The target is an SCP2 domain-containing protein from Archaea, possibly a single domain of a longer chain. The site is largely helical, taking in a short strand and nearby loops, and the binder is a nanobody.

Target sequence: MSEAKELIKKMCDLQNSNEEIQKEMAGWSGVVQYKLDGEEFYVEYKSDGTCEFKEGVHSSPTFTVVAPPDFWLAVLKGQEDPVSGFMMGKYRIEGNIMEAQRLAGVIKKFQGKFEL

Starting nanobody: QVQLQESGGGLVQAGGSLRLSCAASGTTVSRNLLGWYRQAPGKEREFVAAILANGITSYADSVKGRFTISRDNAKNTVYLQMNSLKPEDTAVYYCAVVDPGPNYVRGPDYWGQGTQVTVSS

Computed backbone of the complex, before any changes:
Amino acid sequence: MSEAKELIKKMCDLQNSNEEIQKEMAGWSGVVQYKLDGEEFYVEYKSDGTCEFKEGVHSSPTFTVVAPPDFWLAVLKGQEDPVSGFMMGKYRIEGNIMEAQRLAGVIKKFQGKFEL
Amino acid sequence: QVQLQESGGGLVQAGGSLRLSCAASGTTVSRNLLGWYRQAPGKEREFVAAILANGITSYADSVKGRFTISRDNAKNTVYLQMNSLKPEDTAVYYCAVVDPGPNYVRGPDYWGQGTQVTVSS
Repeated sequence: MSEAKELIKKMCDLQNSNEEIQKEMAGWSGVVQYKLDGEEFYVEYKSDGTCEFKEGVHSSPTFTVVAPPDFWLAVLKGQEDPVSGFMMGKYRIEGNIMEAQRLAGVIKKFQGKFEL
Repeated sequence: QVQLQESGGGLVQAGGSLRLSCAASGTTVSRNLLGWYRQAPGKEREFVAAILANGITSYADSVKGRFTISRDNAKNTVYLQMNSLKPEDTAVYYCAVVDPGPNYVRGPDYWGQGTQVTVSS
């Protein structure tokens, strides 16, 4: 399990135990699929602000992040900007780009601010 | 048909300012991801700044604190305010948009023709 995958799982656990984060995340639901150099897992986000981390490939994800695990870890740690990284081709998005813009904006807003 | 037209480039002394404009047609700046890139002679094109549909902005480290991306939705135009310009900012500046519809996205889909910025010492 890559460090990026471990951190995403930990972030989901923190979201489920933190009402302030749940309030910030509430109102959107969707499935974010990850493909990090052969690691495939996804997070299901619920409209109440909770989420579920799952192994494998979802049948109909809202969008998929296809990224090198070291780059995505840097994004999660606030060392790389997900918007500039996308614009420079450091990773790609498959699926609904409008939903991906929402998530990228949320990640940037909270980049490095959660206890991870 | 998506078209992007840059303007506002020119010659400016180091320490000076310029404002670039990108007039868009065939796409809506308030609903899409737009950005600025630059390319100096003999170098790879590099990212400068982006603005998301929701108004969140992002900048390359080399321009943070000096450049500001903004937009005017009524004019369907994106701007790049460039302050404290340096000779290394000399490049052709390109406007770009990510407007692929529901397909796979690997960065910008449409590009402008570019506007030259030259910063003299």

Numbering runs sequentially along each chain, not by an antibody scheme. Nothing here is measured: the structures are modelled, and every effect on binding is a computational judgment of the modelled interface. Each round alters the baseline, the best design so far.

## Round 1

Q: Binder S58, in CDR2, hydrogen-bonds to target D81 and rests against V83; binder G101, in CDR3, makes no lasting contact. What do S58R and G101D do together?

A: Predicted affinity falls. R58 forms a salt bridge with D81 and still meets V83, but D101 finds no partner, and binder P100 leaves target I97. Arginine may be too bulky here, or aspartate may disturb the loop.

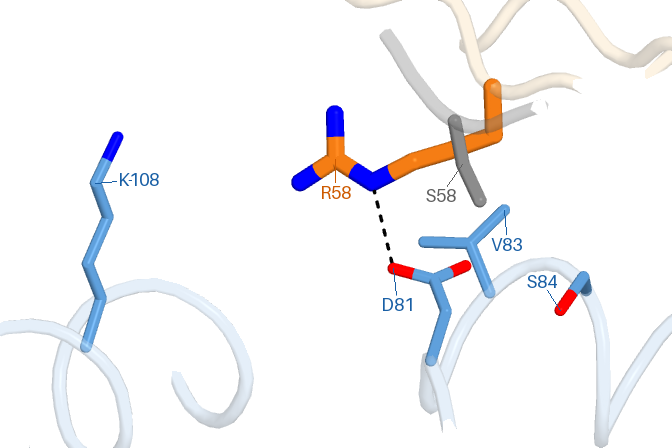
S58R near target D81, V83 and S84, with the old side chain gray, the new one orange and target residues blue. Here and below, any dashes link polar atoms that lie close in one sampled model; the text counts only contacts that most of the models share.

## Round 2

Q: In the binder's CDR1, L33 lies against target F86 and M87. The backbone of binder A53 hydrogen-bonds to target Q101, and binder P102 has no regular partner. How do L33I, A53S and P102R fare?

A: The trio outperforms the start in silico and becomes the baseline. I33 trades F86 for I97 and Q101 while keeping M87, S53 adds a hydrogen bond to Q101, and R102 only grazes target G95. Binder Y104 also gains a hydrogen bond to target R92, though P100 loses I97. A better hold around Q101 plausibly contributes, but no substitution is isolated.

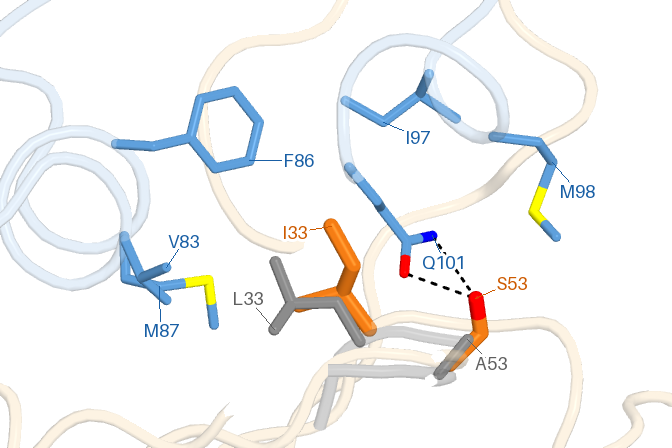
L33I and A53S among target F86, M87, I97 and Q101.

## Round 3

Q: Binder L52, in CDR2, spans target V83 and Q101. What follows from L52A?

A: The substitution is predicted to weaken binding. Alanine loses V83 and hardly reaches Q101. Binder I33 picks up target F86 and S58 settles against S84, but these gains apparently cannot replace leucine's nonpolar bulk.

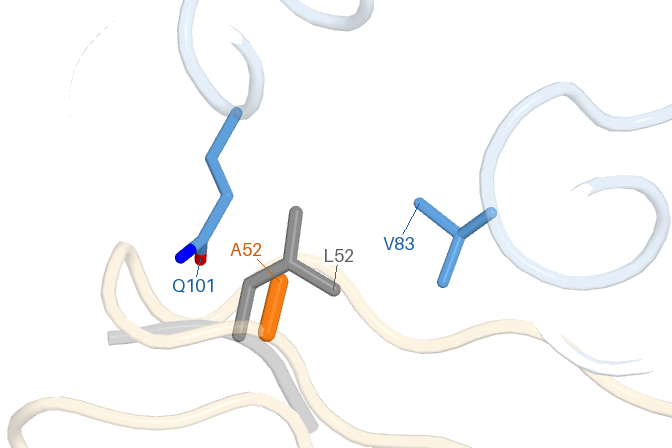
L52A beside target V83 and Q101.

## Round 4

Q: In the baseline, binder S58 touches target V83 and hydrogen-bonds to D81 and the backbone of S84. What is the effect of S58Y?

A: Tyrosine is expected to hurt. It keeps V83 but neither hydrogen bond. Although binder Y37 gains target M88, L52 loses V83, I33 loses Q101, and S53 loses its backbone bond to Q101. The ring probably displaces CDR2 from a spot that fits a small hydroxyl side chain.

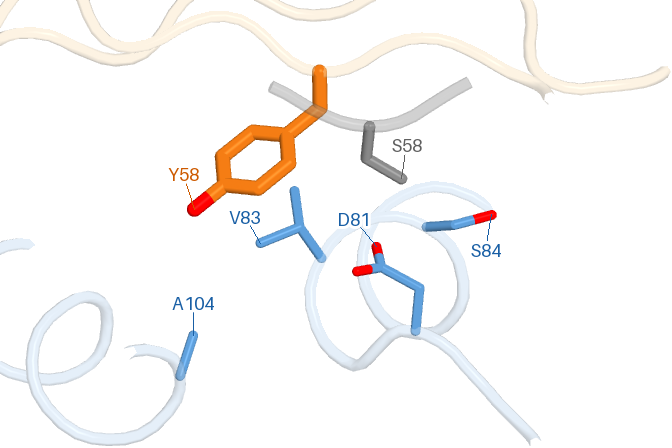
S58Y near target D81, V83 and S84.

## Round 5

Q: Binder I33 contacts target M87, I97 and Q101, S58 bonds to D81 and S84, and binder N103 shares a backbone hydrogen bond with target G95. What happens with I33T, S58H and N103Q?

A: Predicted affinity decreases. T33 retains only M87 and H58 only V83, while Q103 preserves the G95 bond. Binder Y104 loses its bond to R92, and new contacts, including a backbone bond from binder G107 to target F86, do not compensate. Reduced nonpolar contact at 33 and the missing serine bonds are both plausible causes.

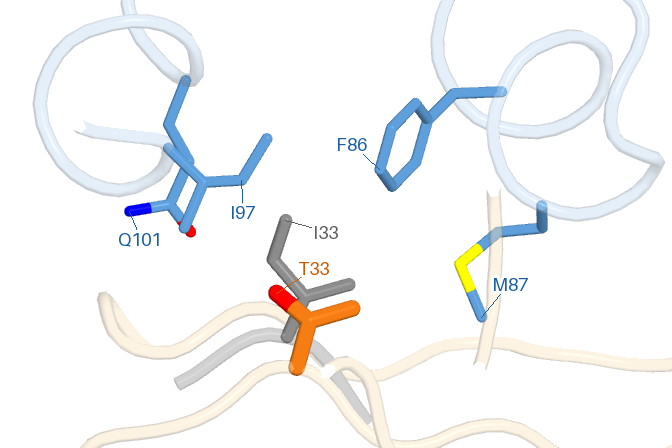
I33T with target F86, M87, I97 and Q101.

## Round 6

Q: Binder L52 sits against target V83 and Q101. How does the similarly sized but polar L52Q compare?

A: It underperforms in silico. Glutamine keeps V83 but loses Q101, and in CDR3 the bonds from N103 to target G95 and from Y104 to target R92 disappear. Size alone seems insufficient at 52; nonpolar character probably matters too.

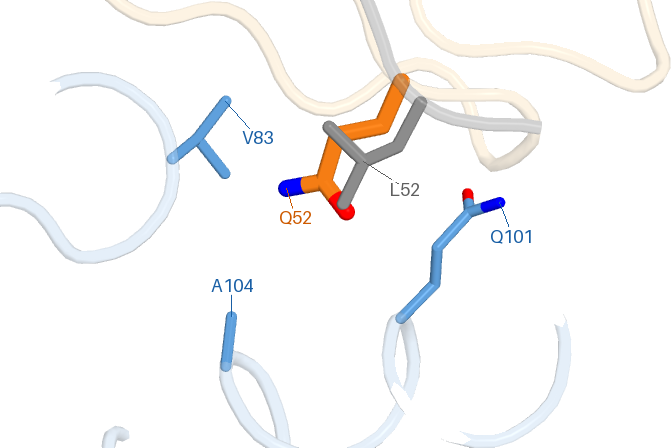
L52Q near target V83, Q101 and A104.

## Round 7

Q: Binder L52 bridges target V83 and Q101, while binder G107, in CDR3, just brushes F86. What comes of L52P with G107P?

A: The pair is predicted to weaken binding. P52 holds V83 alone. P107 lies against F86 and M87, but binder Y104 comes away from target R92 and E94. Proline may distort either loop, and, like the other replacements at 52, it falls short of leucine's contact with Q101.

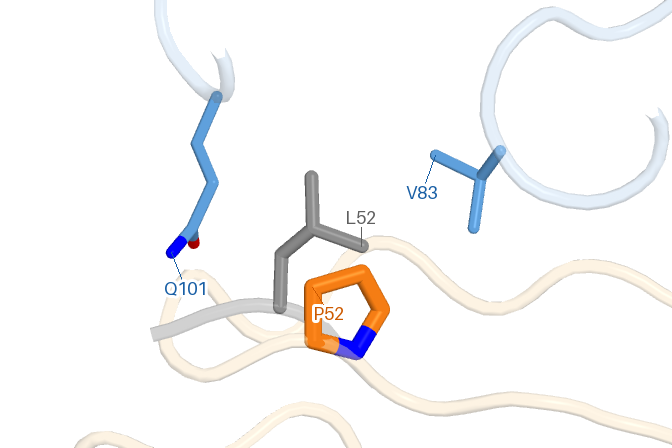
L52P beside target V83 and Q101.

## Round 8

Q: In CDR3, N103 bonds to the backbone of target G95, V105 bonds to that of I93 and touches F86, and G107 skims F86. What do N103K, V105I and G107L do?

A: Predicted affinity is essentially unchanged, so the baseline stays. Both backbone bonds go, L107 makes no consistent contact, and binder Y104 loses target R92. Meanwhile, binder I105 and P100 both reach target I97, a nonpolar gain that may offset the losses.

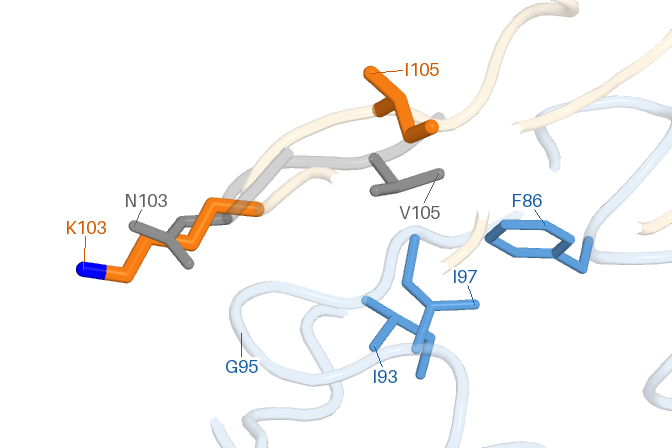
V105I and N103K near target F86, I93, G95 and I97.

## Round 9

Q: Binder P100 rests on target M98, and N103 makes its backbone bond to G95. How does the design respond to P100T and N103P?

A: Predicted affinity rises, and both substitutions carry forward. T100 contacts I97 as well as M98, P103 keeps the G95 bond, and binder V105 also gains I97. Relocating the proline may favor a loop shape that covers I97, though the two contributions cannot be separated.

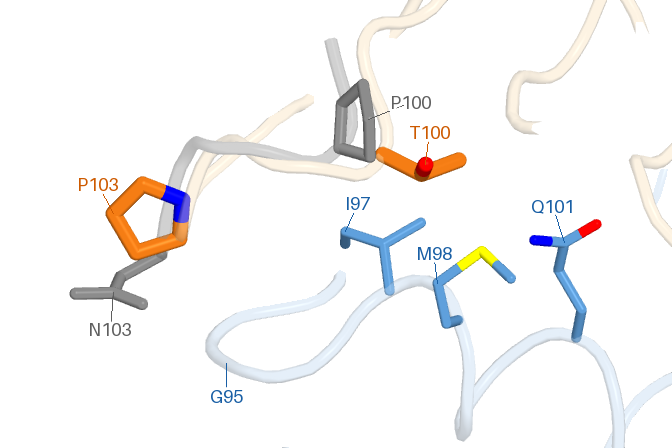
N103P and P100T near target G95, I97 and M98.

## Round 10

Q: Binder P103 bonds to the backbone of target G95. Binder R106 touches G89, hydrogen-bonds to its backbone, and lies against the like-charged target R92. What about P103F with R106T?

A: The pair performs about the same in silico and is not kept. F103 preserves the G95 bond and adds contact there; T106 keeps R92 but loses G89. Relief of charge repulsion may balance the lost hydrogen bond.

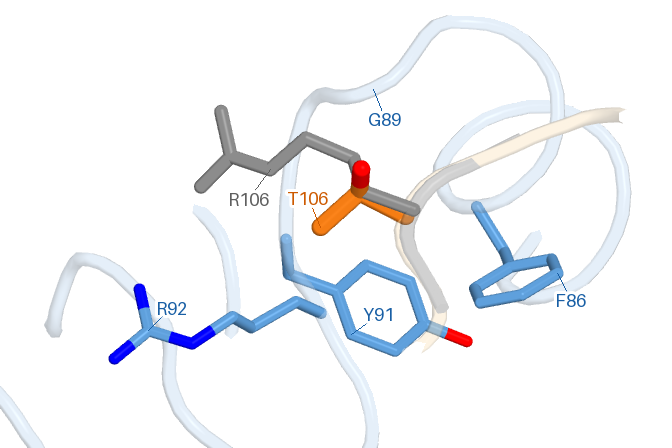
R106T near target F86, G89, Y91 and R92.

## Round 11

Q: Binder I33 now meets target M87 and Q101, while S53 touches M98 and hydrogen-bonds to Q101. What is the result of I33L and S53T?

A: These conservative substitutions are expected to hurt. T53 keeps serine's interactions, but L33 exchanges M87 and Q101 for F86, and binder V105 loses target I97. The contacts suggest that isoleucine's branching fits better at 33, although threonine's added methyl could share the blame.

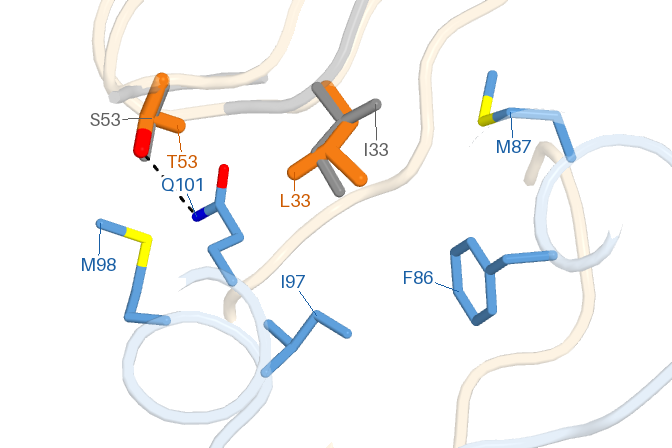
I33L and S53T among target F86, M87, M98 and Q101.

## Round 12

Q: Binder T100 covers target I97 and M98, P103 bonds to G95, and G107 lightly touches F86. How do T100E, P103T and G107W fare?

A: Predicted affinity drops. E100 keeps only M98, T103 loses the G95 bond, and W107 scarcely reaches M87. Binder V98 also leaves target F86, Y104 leaves E94, and V105 loses its backbone bond to I93. CDR3 seems to loosen broadly, perhaps from charge beside a nonpolar patch or bulk at 107.

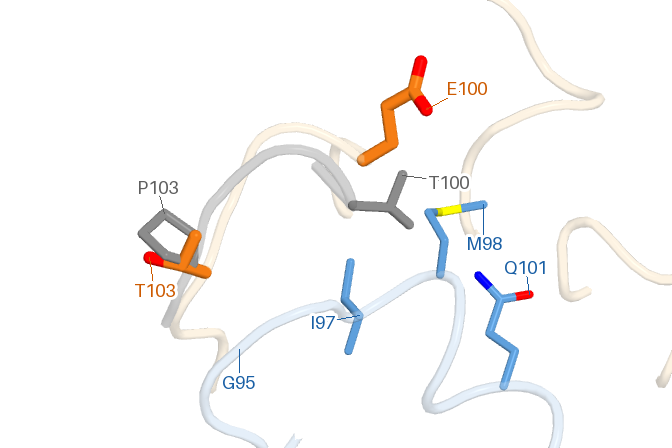
T100E and P103T near target G95, I97 and M98.

## Round 13

Q: Binder A50, in CDR2, sits against target M87, Y104 against E94, and R106 against G89 and R92. What do A50L, Y104H and R106W bring?

A: The design underperforms badly in silico. No reliable binding arrangement emerges, so contacts cannot explain the result. Crowding by leucine or tryptophan is possible, as is a cost of losing the tyrosine.

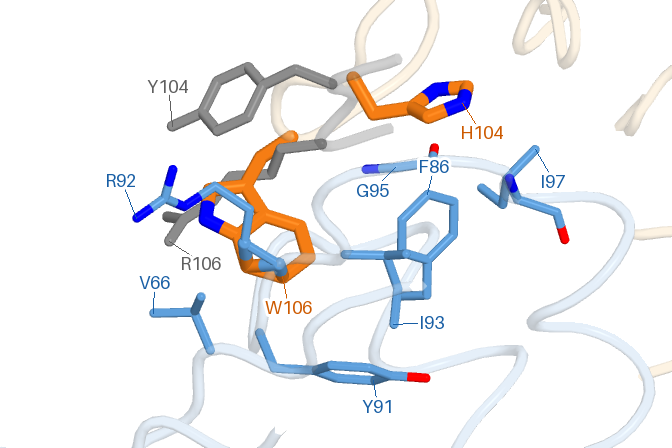
R106W and Y104H with target F86, Y91, R92 and I93.

## Round 14

Q: Binder T57, in CDR2, makes only glancing contact with target K108. What does T57S do?

A: Predicted affinity holds about level, and the baseline keeps threonine. Serine grazes K108 in the same way, while binder R106 loses some contact with target G89. The methyl group at 57 appears to contribute little.

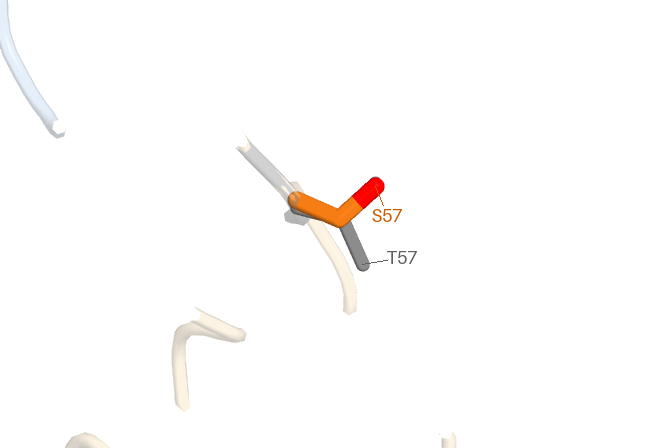
T57S, with no target residue close enough to be drawn.

## Round 15

Q: Binder V105 lies against target F86 and I97 and shares a backbone hydrogen bond with I93. What follows from V105A?

A: Alanine is predicted to strengthen binding and joins the baseline. It keeps all those interactions, and binder G107 gains a backbone hydrogen bond with target F86. The smaller side chain probably lets CDR3 settle closer to the target.

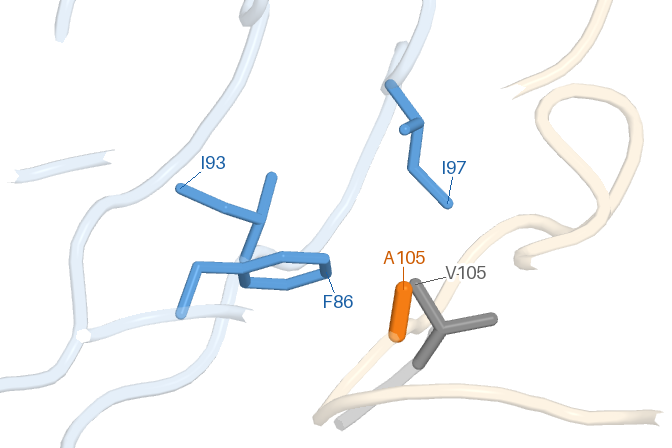
V105A beside target F86, I93 and I97.

## Round 16

Q: Binder T100 contacts target I97 and M98. What is the effect of T100D?

A: Predicted affinity falls sharply, so threonine stays. Aspartate keeps M98 but loses I97, as glutamate did. Proline also missed I97 in some models, so the size of the drop may additionally reflect the cost of placing a negative charge against nonpolar side chains.

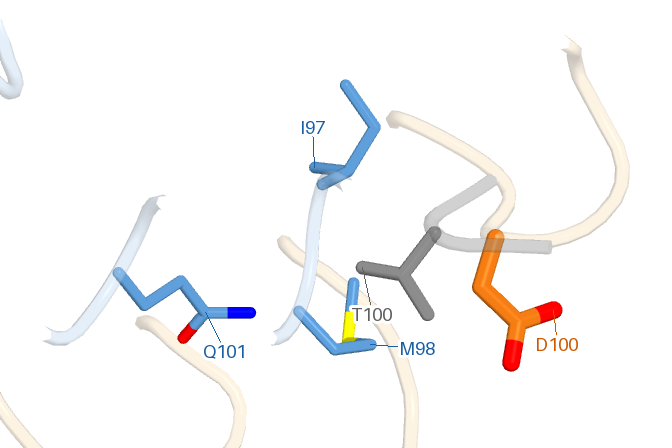
T100D near target I97, M98 and Q101.

## What the target wants

The best design comes from round 15 and carries L33I, A53S, P100T, P102R, N103P and V105A. It far outperforms the start in silico, with a confidently modelled interface.

Final nanobody: QVQLQESGGGLVQAGGSLRLSCAASGTTVSRNILGWYRQAPGKEREFVAAILSNGITSYADSVKGRFTISRDNAKNTVYLQMNSLKPEDTAVYYCAVVDTGRPYARGPDYWGQGTQVTVSS

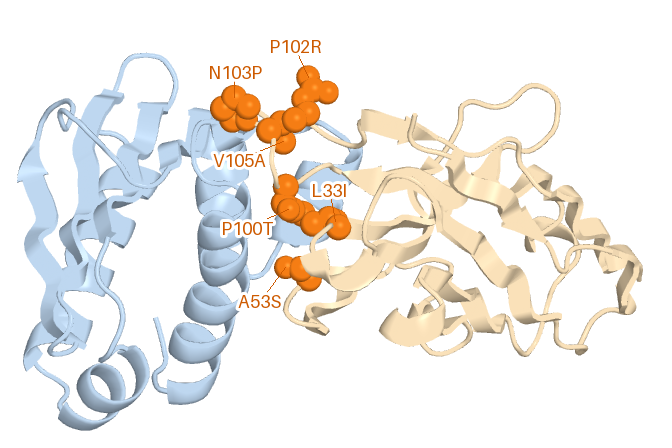
The whole final complex, with the target pale blue, the binder pale orange and side chains that differ from the start as orange spheres.

The predictions favor close nonpolar cover of target V83, F86, M87, I97 and M98. Binder I33, A50, V98 and the framework's Y37 and F47 surround M87, while leucine at 52 spans V83 and Q101. Small hydroxyl side chains suit the polar partners: S53 for target Q101, and S58 for D81 and S84.

In CDR3, the models favor uncharged threonine at 100 and small alanine at 105, with binder P103, A105 and G107 making backbone bonds to target G95, I93 and F86. Binder Y104 and R106 cover target R92, though 106, like 103 and 57, appears to allow some variation.

The predictions argue against acidic residues at 100, bulky ones at 58, and shorter or polar ones at 52. Enlarging 50 and 106 while replacing Y104 also looks risky, although that warning applies only to the combination.